# Shaping an antibody interface on a DUF305 protein

The target is a DUF305 domain-containing protein from Pseudomonadota. Its binding site is mostly helical, with an adjoining loop, and mixes charged and amide side chains with small nonpolar patches.

Target sequence: MRSIRSTFICACLLPFFTVGAQAHDHAALPVTHGTPEAAFMQDNQVAMDKMMAGMAIKPAGNIDEDFLAMMASHHQGAIDMAMAELRYGTHPQLRRIAQEIIVTQQQEITAMYQALGKPLPPSQPAPDQITPVSQPVP

The binder is an antibody Fv made of heavy (HC) and light (LC) variable domains. Residues are numbered sequentially along each chain rather than by an antibody convention.

Starting design: VH: QVQLVQSGAEVKKPGASVKVSCKAFGYTFTSYSMHWVRQAPGQGLEWVGWILPQYGFANYAQKFQGRVTMTRDTSISTAYMELSRLRSDDTAVYYCARLITRGGEQTIWGQGTMVTVSS VL: DIQMTQSPSSVSASVGDRVTIACRASESVVYVLNWYQQRPGKAPQLLIYAADILESGVPSRFSGSGSGTDFTLTINSLQPEDFATYYCQQEYNSPWTFGGGTKLEIK

The two are predicted to dock like this:
């Protein structure tokens, strides 16, 4: 029972991780600028880039701290991608799953910090791709 | 049948503590977070916090930090909320709830526990 | 904490009317917004999640809309059993704050 739920959460994250490593096939087209699909793909690209940057840690000499640093960023990426499904998706069951991902992965981030006795970092808002400007970056 | 059953009503004096229990039936207690929500008489809902029963980790609304403790006993599928240094404005019905579901499942609320704080 | 403000605080309407209830968040919650119904003397029950998706078993006369900071619950063709208090709630960031509620009274 417990392994099924852990597998489900992890499986939702893996497909998007591998998509970000593929070569660009833009010559085939066909996503037009300004469509909901284009906006969804833009939100996902921002989420992927932020996630990959945060996961590119230097080893701290402690496996559990390295795990936290990588997995907190990984979870935030899944949250950001789930927000895009809520914003642009139309399938009720997928949108329900997306909201569940958002909440449960936030709880898991909190739990990982508590397990290591660390204070929680401030929450970060998900990217809003309906707005025409780029996401704010520090 | 899936349900949450709470302990009975309590009358307390200012400065005391109260511990409300919430027993889960009909689902795997450790697989879902448990939330606590209160409602003062004639007032709206106020989120108090959540606990992850698997690990015992909890997160509280800032208003309750330092006064609330959420615990659980996984051997009897029971969550607890303890509120200390009670004041008259802590008088409320306290609910436990499974608010986060796994696709296709329903949210579940306990029946509520009235806590009255009076001199 | 994200503050949730509901309006109106109460509304009176007749059976068959269309009722609209507003909820405003102090900062964007994107679409991570639920609506609850609480009948007198009962625990709350979920009506709508993700701003606009009806919970299983909720009648189609209920609908939700909005995103970001501004959300609306609409009840079409009001029924006697819809006499209750309605709450919005965000699950975007902990704590999962509720609105102050809107009491729906039937004339």
């Amino acid at each position: 029972m417990r392994s099924i739920r852990s597998t489900f959460i992890c499986a939702c994250l893996l497909p998007f991780f591998t998509v970000g490593a593929q070569a660009h096939d833009h010559a085939a087209l066909p996503v037009t600028h300004g469509t909901p699909e284009a906006a969804f793909m833009q939100d996902n690209q921002v989420a992927m880039d932020k996630m990959m940057a945060g996961m590119a840690i230097k080893p701290a000499g402690n496996i559990d701290e390295d795990f936290l640093a990588m997995m907190a960023s990984h979870h935030q990426g899944a949250i950001d991608m789930a927000m895009a499904e809520l914003r642009y998706g139309t399938h009720p069951q997928l949108r329900r799953i997306a909201q569940e991902i958002i909440v449960t992965q936030q709880q898991e981030i909190t739990a990982m910090y508590q397990a290591l006795g660390k204070p929680l970092p401030p929450s970060q808002p998900a990217p809003d791709q309906i707005t025409p400007v780029s996401q704010p970056v520090p | 049948q899936v349900q949450l059953v709470q302990s009975g009503a309590e009358v307390k004096k200012p400065g005391a503590s109260v511990k409300v229990s919430c027993k889960a039936f009909g689902y795997t207690f450790t697989s879902y977070s448990m939330h606590w929500v209160r409602q003062a008489p004639g007032q709206g809902l106020e989120w108090v916090g959540w606990i992850l029963p698997q690990y015992g980790f909890a997160n509280y609304a800032q208003k309750f930090q330092g006064r609330v403790t959420m615990t659980r006993d996984t051997s009897i599928s029971t969550a607890y909320m303890e509120l200390s240094r009670l004041r008259s404005d802590d008088t409320a019905v306290y609910y436990c709830a499974r608010l986060i579901t796994r696709g296709g499942e329903q949210t579940i609320w306990g029946q509520g526990t009235m806590v009255t704080v009076s001199s | 904490d994200i503050q949730m403000t509901q309006s109106p605080s109460s509304v009176s309407a007749s059976v068959g009317d269309r009722v609209t209830i507003a909820c405003r968040a102090s900062e964007s919650v994107v679409y991570v917004l639920n609506w609850y119904q609480q009948r007198p003397g009962k625990a709350p029950q979920l009506l709508i999640y993700a701003a606009d998706i009806l919970e299983s078993g909720v009648p189609s006369r209920f609908s939700g809309s909005g995103s970001g900071t501004d959300f609306t619950l609409t009840i079409n063709s009001l029924q006697p059993e819809d006499f209750a208090t309605y709450y919005c709630q965000q699950e975007y960031n902990s704590p999962w704050t509720f609105g102050g509620g809107t009491k729906l009274e039937i004339k």

The structures and binding effects described here, however plausible, are computed rather than measured. Each mutant is made from and compared with the baseline, the best design up to that point.

## CDR-H2 and the contacts with target Arg96

The first mutant changes HC Ala58 to Thr in CDR-H2, and the predicted change in binding is an increase. Both residues hydrogen bond to target Gln114 through their backbone. Such a bond can survive a change of side chain, but because it is present before and after, it does not explain the gain. HC Thr58 enters the baseline.

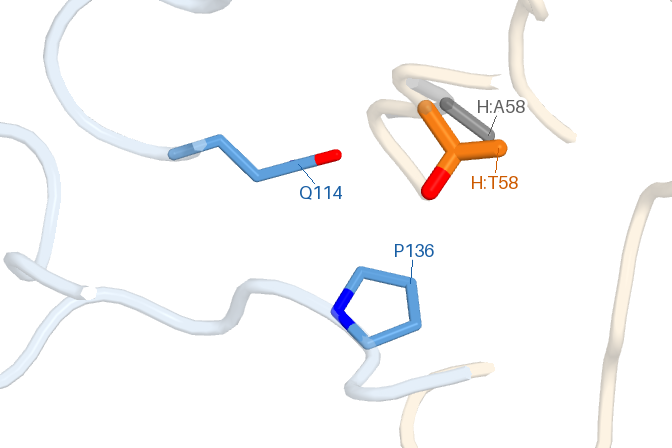
HC Ala58 to Thr, with the old side chain in gray, the new one in orange, and target Gln114 and Pro136 in blue. Dashes in these pictures mark polar contacts in a single prediction; only those that persist from model to model count as bonds in the text.

The next mutant combines HC Gly56 to Asn in CDR-H2, LC Glu27 to Thr in CDR-L1 and LC Glu55 to Tyr in CDR-L2. Its predicted effect on binding is unfavorable. HC position 56 only grazes target Gln114 in either form, and LC position 27 has no lasting contact. LC Glu55, however, forms a salt bridge with target Arg96, which the uncharged tyrosine does not replace. That loss is the likeliest cause, although the edits are not separated. None is kept.

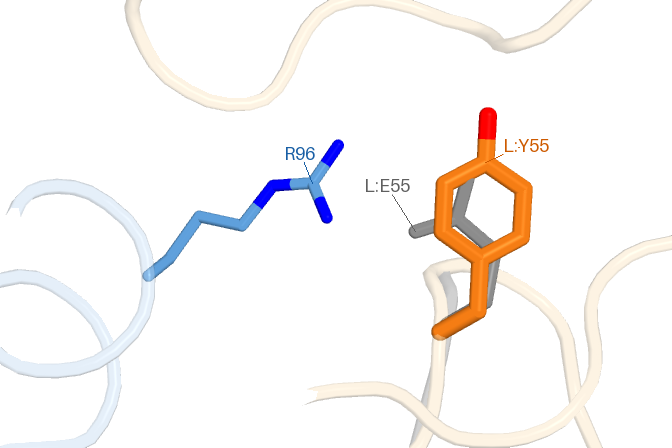
LC Glu55 to Tyr, shown with target Arg96.

With HC Glu105 to Asp in CDR-H3, predicted affinity rises above the baseline. The side chain keeps its charge and shortens by a methylene group, while the backbone still bonds to target Arg96. The binding pose shifts, bringing HC Ile100 against target Gln99 and giving LC Glu91 a backbone hydrogen bond to target Gln106. The benefit may come from this reseating of the Fv. HC Asp105 is carried forward.

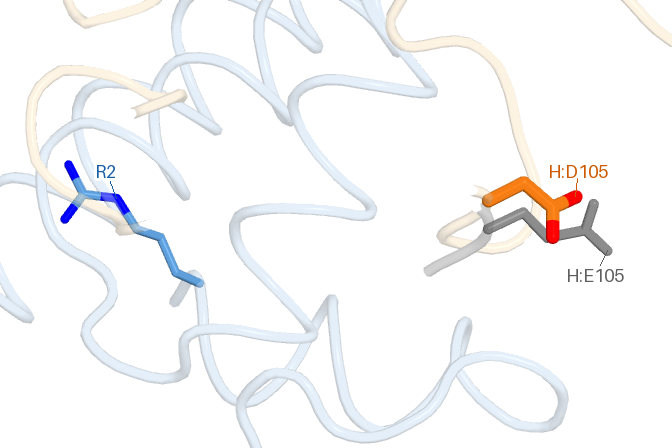
HC Glu105 to Asp, shown with target Arg2.

## The light-chain loops and CDR-H3 along the helical face

Taken together, LC Tyr31 to Met in CDR-L1 with LC Tyr92 to Phe and LC Ser94 to Asp in CDR-L3 appear to favor binding in the model. The flexible methionine keeps the contact with target Leu86 and exchanges target Arg87 for Arg95. LC Phe92 rests against target Met83 and Ala126, without the tyrosine's hydrogen bonds to target Gln106 and Ala126. LC Asp94 loses the backbone bond to target Ser123.

The pose shifts again. HC Ile100 moves from target Gln99 to Val103, HC Thr101 bonds to target Glu100, and LC Tyr49 meets target Gln99, while HC Gly104 and Asp105 lose their backbone bonds to the target. A better overall fit may outweigh the lost hydrogen bonds, but no single edit can take the credit. All three join the baseline.

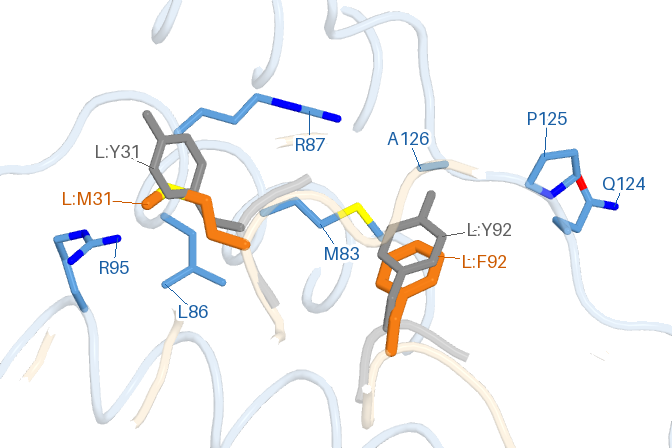
LC Tyr92 to Phe and LC Tyr31 to Met, among target residues including Met83, Leu86, Arg87, Arg95 and Ala126.

Relative to the baseline, HC Ile100 to Phe in CDR-H3 is predicted to weaken the association. Isoleucine meets target Val103 in a compact aliphatic pairing, whereas the ring lies against the more polar target Glu100 and Thr104. HC Thr101 loses its bond to target Glu100, and LC Tyr49 and Ile53 part from target Gln99 and Arg95, respectively. The ring probably takes up room its neighbors need, and HC Ile100 stays.

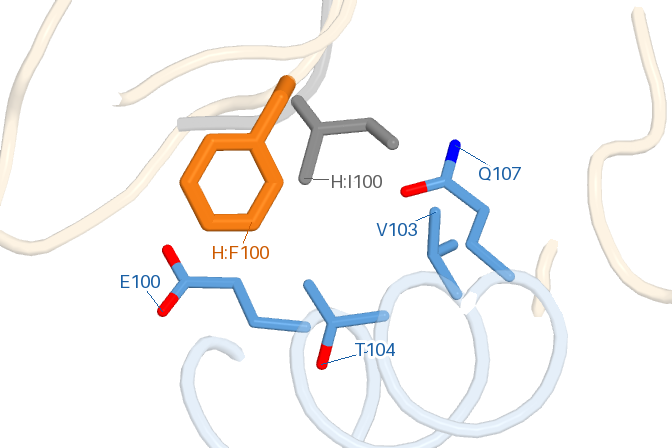
HC Ile100 to Phe, shown with target Glu100, Val103, Thr104 and Gln107.

The mutant containing LC Ile53 to Leu in CDR-L2 is expected to bind about as tightly as the baseline. Leucine retains target Pro92 and Arg95 but gives up Arg96, and LC Val32 gains contact with target Ile102. The two nonpolar isomers seem to serve similarly here. The baseline is unchanged.

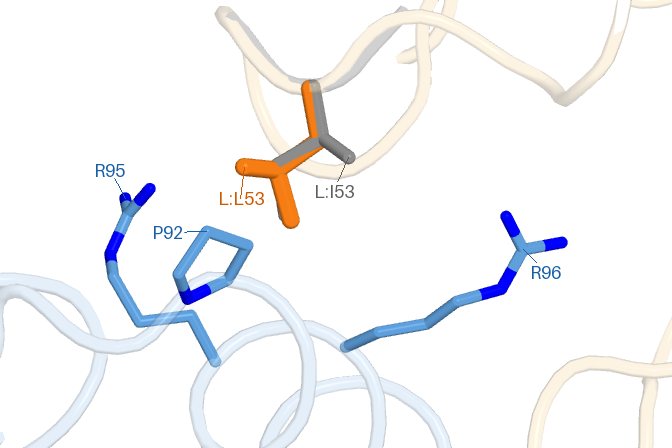
LC Ile53 to Leu, shown with target Pro92, Arg95 and Arg96.

For HC Arg102 to Leu in CDR-H3, the computed change in binding is a decrease. Arginine makes only marginal contact with target Glu100, and the leucine mutant actually adds a backbone hydrogen bond to it, so direct contacts do not explain the result. A positive charge near this glutamate may help at a distance, or leucine may be poorly suited to polar surroundings. The edit is dropped.

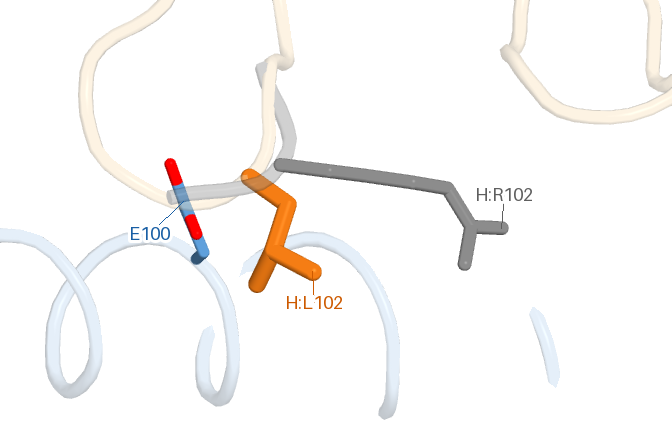
HC Arg102 to Leu, shown with target Glu100.

LC Met31 to Asp in CDR-L1 is predicted to be unfavorable for binding. Methionine lies against target Leu86 and Arg95. Aspartate still reaches the leucine and forms a salt bridge with the arginine. A carboxylate must shed water to sit beside a nonpolar side chain, and that cost may exceed what the ion pair returns. LC Met31 remains.

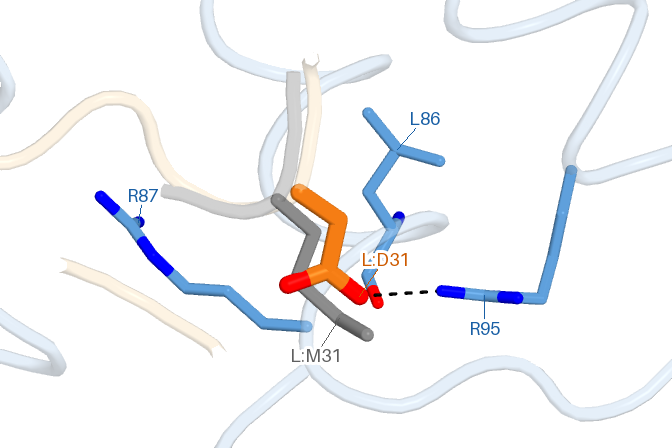
LC Met31 to Asp, shown with target Leu86, Arg87 and Arg95.

With LC Phe92 to Lys in CDR-L3, modelled affinity stays roughly level with the baseline. Lysine keeps the contact with target Met83, presumably through its methylene groups, and trades the contact with target Ala126 for a backbone bond to target Gln106. HC Gly104 also regains its backbone bond to target Glu100. An aromatic ring therefore seems dispensable at this position, although the edit is not adopted.

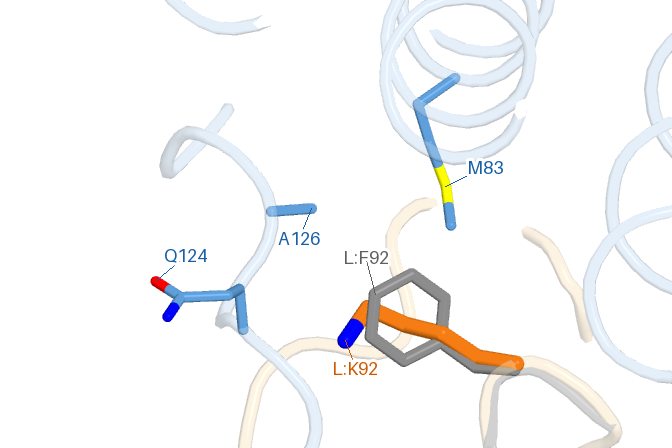
LC Phe92 to Lys, shown with target Met83, Gln124 and Ala126.

As a set, HC Ile100 to Phe, HC Arg102 to Leu and LC Met31 to Leu appear to disfavor binding strongly in the model. The phenylalanine spreads across target Gln99, Glu100, Val103 and Thr104, while HC Leu102 only skims the surface. LC Leu31 keeps target Leu86 but loses Arg95. Once more the bond from HC Thr101 to target Glu100 disappears, along with contacts made by LC Tyr49 and Ile53. Each HC edit is unfavorable alone, so their penalties plausibly accumulate, leaving the share of LC Leu31 unknown. The baseline stands.

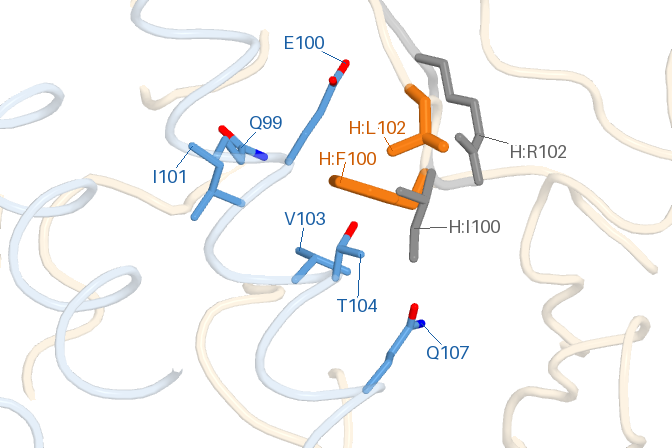
HC Ile100 to Phe and HC Arg102 to Leu, among target residues including Gln99, Glu100, Val103 and Thr104.

## The surface around target Gln99 and Glu100

The next mutant joins HC Thr101 to Asp and HC Arg102 to Lys in CDR-H3 with LC Ile53 to Val and LC Phe92 to Leu. Relative to the baseline, it is predicted to strengthen the association. HC Asp101 gives up threonine's hydrogen bonds to target Arg96 and Glu100, and HC Lys102 preserves a positive charge loosely near that glutamate. LC Val53 keeps target Pro92 but leaves Arg95 and Arg96. LC Leu92 retains target Met83, loses Ala126 and bonds through its backbone to target Gln106.

Elsewhere, HC Ile100 moves from target Val103 to Gln99 and Glu100, and the HC Gly104 backbone bonds to target Glu100. Smaller side chains may let the loops settle more comfortably, but the contributions cannot be separated. All four edits enter the baseline.

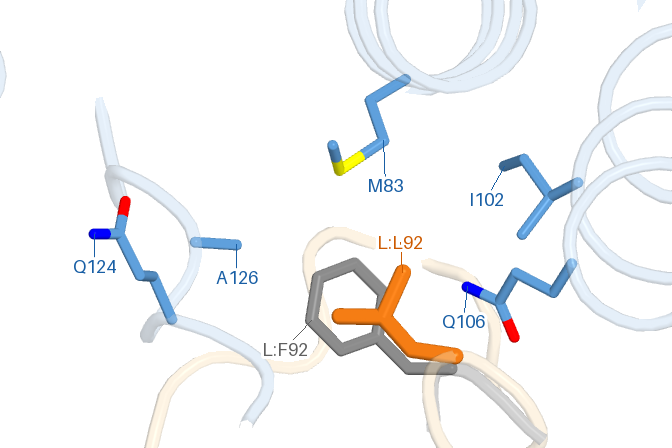
LC Phe92 to Leu, shown with target Met83, Ile102, Gln106, Gln124 and Ala126.

The mutant containing LC Val32 to Gln in CDR-L1 is predicted to bind far more loosely. Valine sits against target Gln99, whereas the longer glutamine reaches target Ile102 instead. LC Glu91 also shifts its packing from target Val103 to Gln99. This position likely needs a compact nonpolar residue, since an amide adds length and is costly to bury without hydrogen-bond partners. LC Val32 is retained.

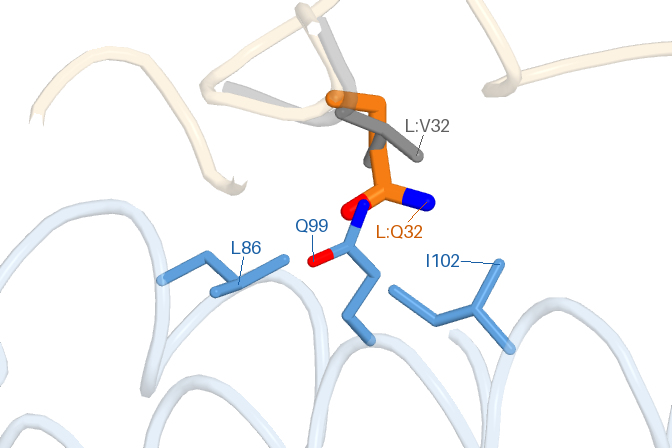
LC Val32 to Gln, shown with target Leu86, Gln99 and Ile102.

## The CDR-H3 tip and the light-chain rim

For HC Lys102 to Leu, HC Gly103 to Ser and HC Gly104 to Leu together, the predicted change in binding is a large decrease. HC Leu102 has little contact, and HC Ser103 preserves the backbone bond to target Glu100. HC Leu104 leans on target Arg96 but loses the glycine's bond to target Glu100. Glycine permits backbone angles that are costly for other residues, so the loop may be strained. The loss of charge at HC position 102 could contribute as well. These edits are discarded.

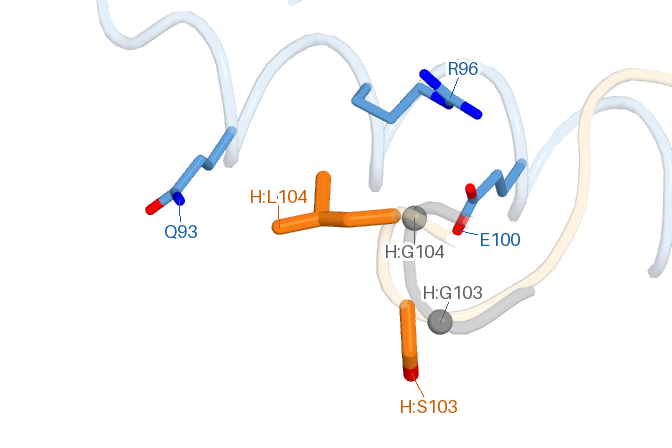
HC Gly104 to Leu and HC Gly103 to Ser, shown with target Gln93, Arg96 and Glu100.

Another mutant combines HC Lys102 to Asn and HC Gly104 to Lys with LC Val30 to Trp in CDR-L1 and LC Asp52 to His in CDR-L2. Its computed effect on binding is highly unfavorable. Tryptophan keeps valine's contacts with target Met83 and Arg87 and extends over target Ala126, Pro127 and Asp128, bonding to the proline's backbone. HC Asn102 and Asp101 gain backbone bonds to target Glu100, and HC Asp101 pairs with target Arg96.

Against these gains, LC His52 replaces the salt bridge to target Arg95 with a hydrogen bond and close contact, and HC positions 104 and 105 lose their backbone bonds to target Glu100 and Arg96. A broader footprint apparently cannot offset these changes, although no one edit can be blamed. The baseline is kept.

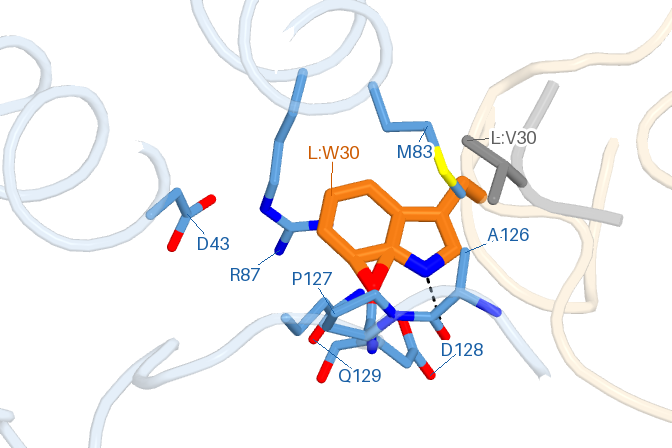
LC Val30 to Trp, among target residues including Met83, Arg87, Ala126, Pro127 and Asp128.

## The whole interface

The best design in the series differs from the start by HC Thr58, Asp101, Lys102 and Asp105, and LC Met31, Val53, Leu92 and Asp94. It is predicted to bind far better than the starting design, and its interface is modelled with confidence.

Final design: VH: QVQLVQSGAEVKKPGASVKVSCKAFGYTFTSYSMHWVRQAPGQGLEWVGWILPQYGFTNYAQKFQGRVTMTRDTSISTAYMELSRLRSDDTAVYYCARLIDKGGDQTIWGQGTMVTVSS VL: DIQMTQSPSSVSASVGDRVTIACRASESVVMVLNWYQQRPGKAPQLLIYAADVLESGVPSRFSGSGSGTDFTLTINSLQPEDFATYYCQQELNDPWTFGGGTKLEIK

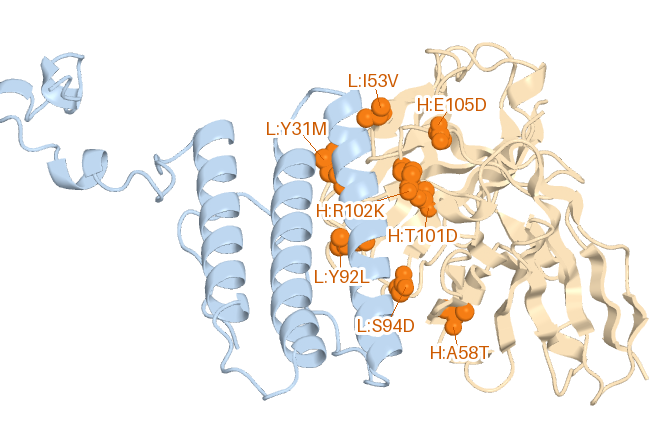
The final complex, with the target in pale blue, the binder in pale orange and the side chains that differ from the start as orange spheres.

The predictions favor a binder that matches the target's polar side chains. Acidic LC Asp52 and Glu55 pair with target Arg95 and Arg96, while LC Asn34 and Glu91 hydrogen bond to target Gln99. The backbone of HC Gly103, Gly104 and Asp105 holds target Glu100 and Arg96. Farther along the site, aromatic HC Trp50 and Phe57 cover the stretch from target Gln107 to Ala115, although neither is varied here. Single edits support threonine over alanine at HC position 58 and aspartate over glutamate at HC position 105.

Among these polar contacts, the predictions favor nonpolar side chains of modest size: HC Ile100 and LC Val32 by target Gln99, and LC Met31 by target Leu86. LC position 53 accepts several aliphatic residues beside target Pro92, and LC position 92 accepts varied side chains that can reach target Met83. HC position 102 appears to prefer a basic residue.

The predictions argue against phenylalanine at HC position 100, leucine at HC position 102, aspartate at LC position 31 and especially glutamine at LC position 32. With less certainty, because the evidence comes from combined edits, they also discourage replacing the CDR-H3 glycines or the CDR-L2 acids, even when the mutant gains contacts elsewhere.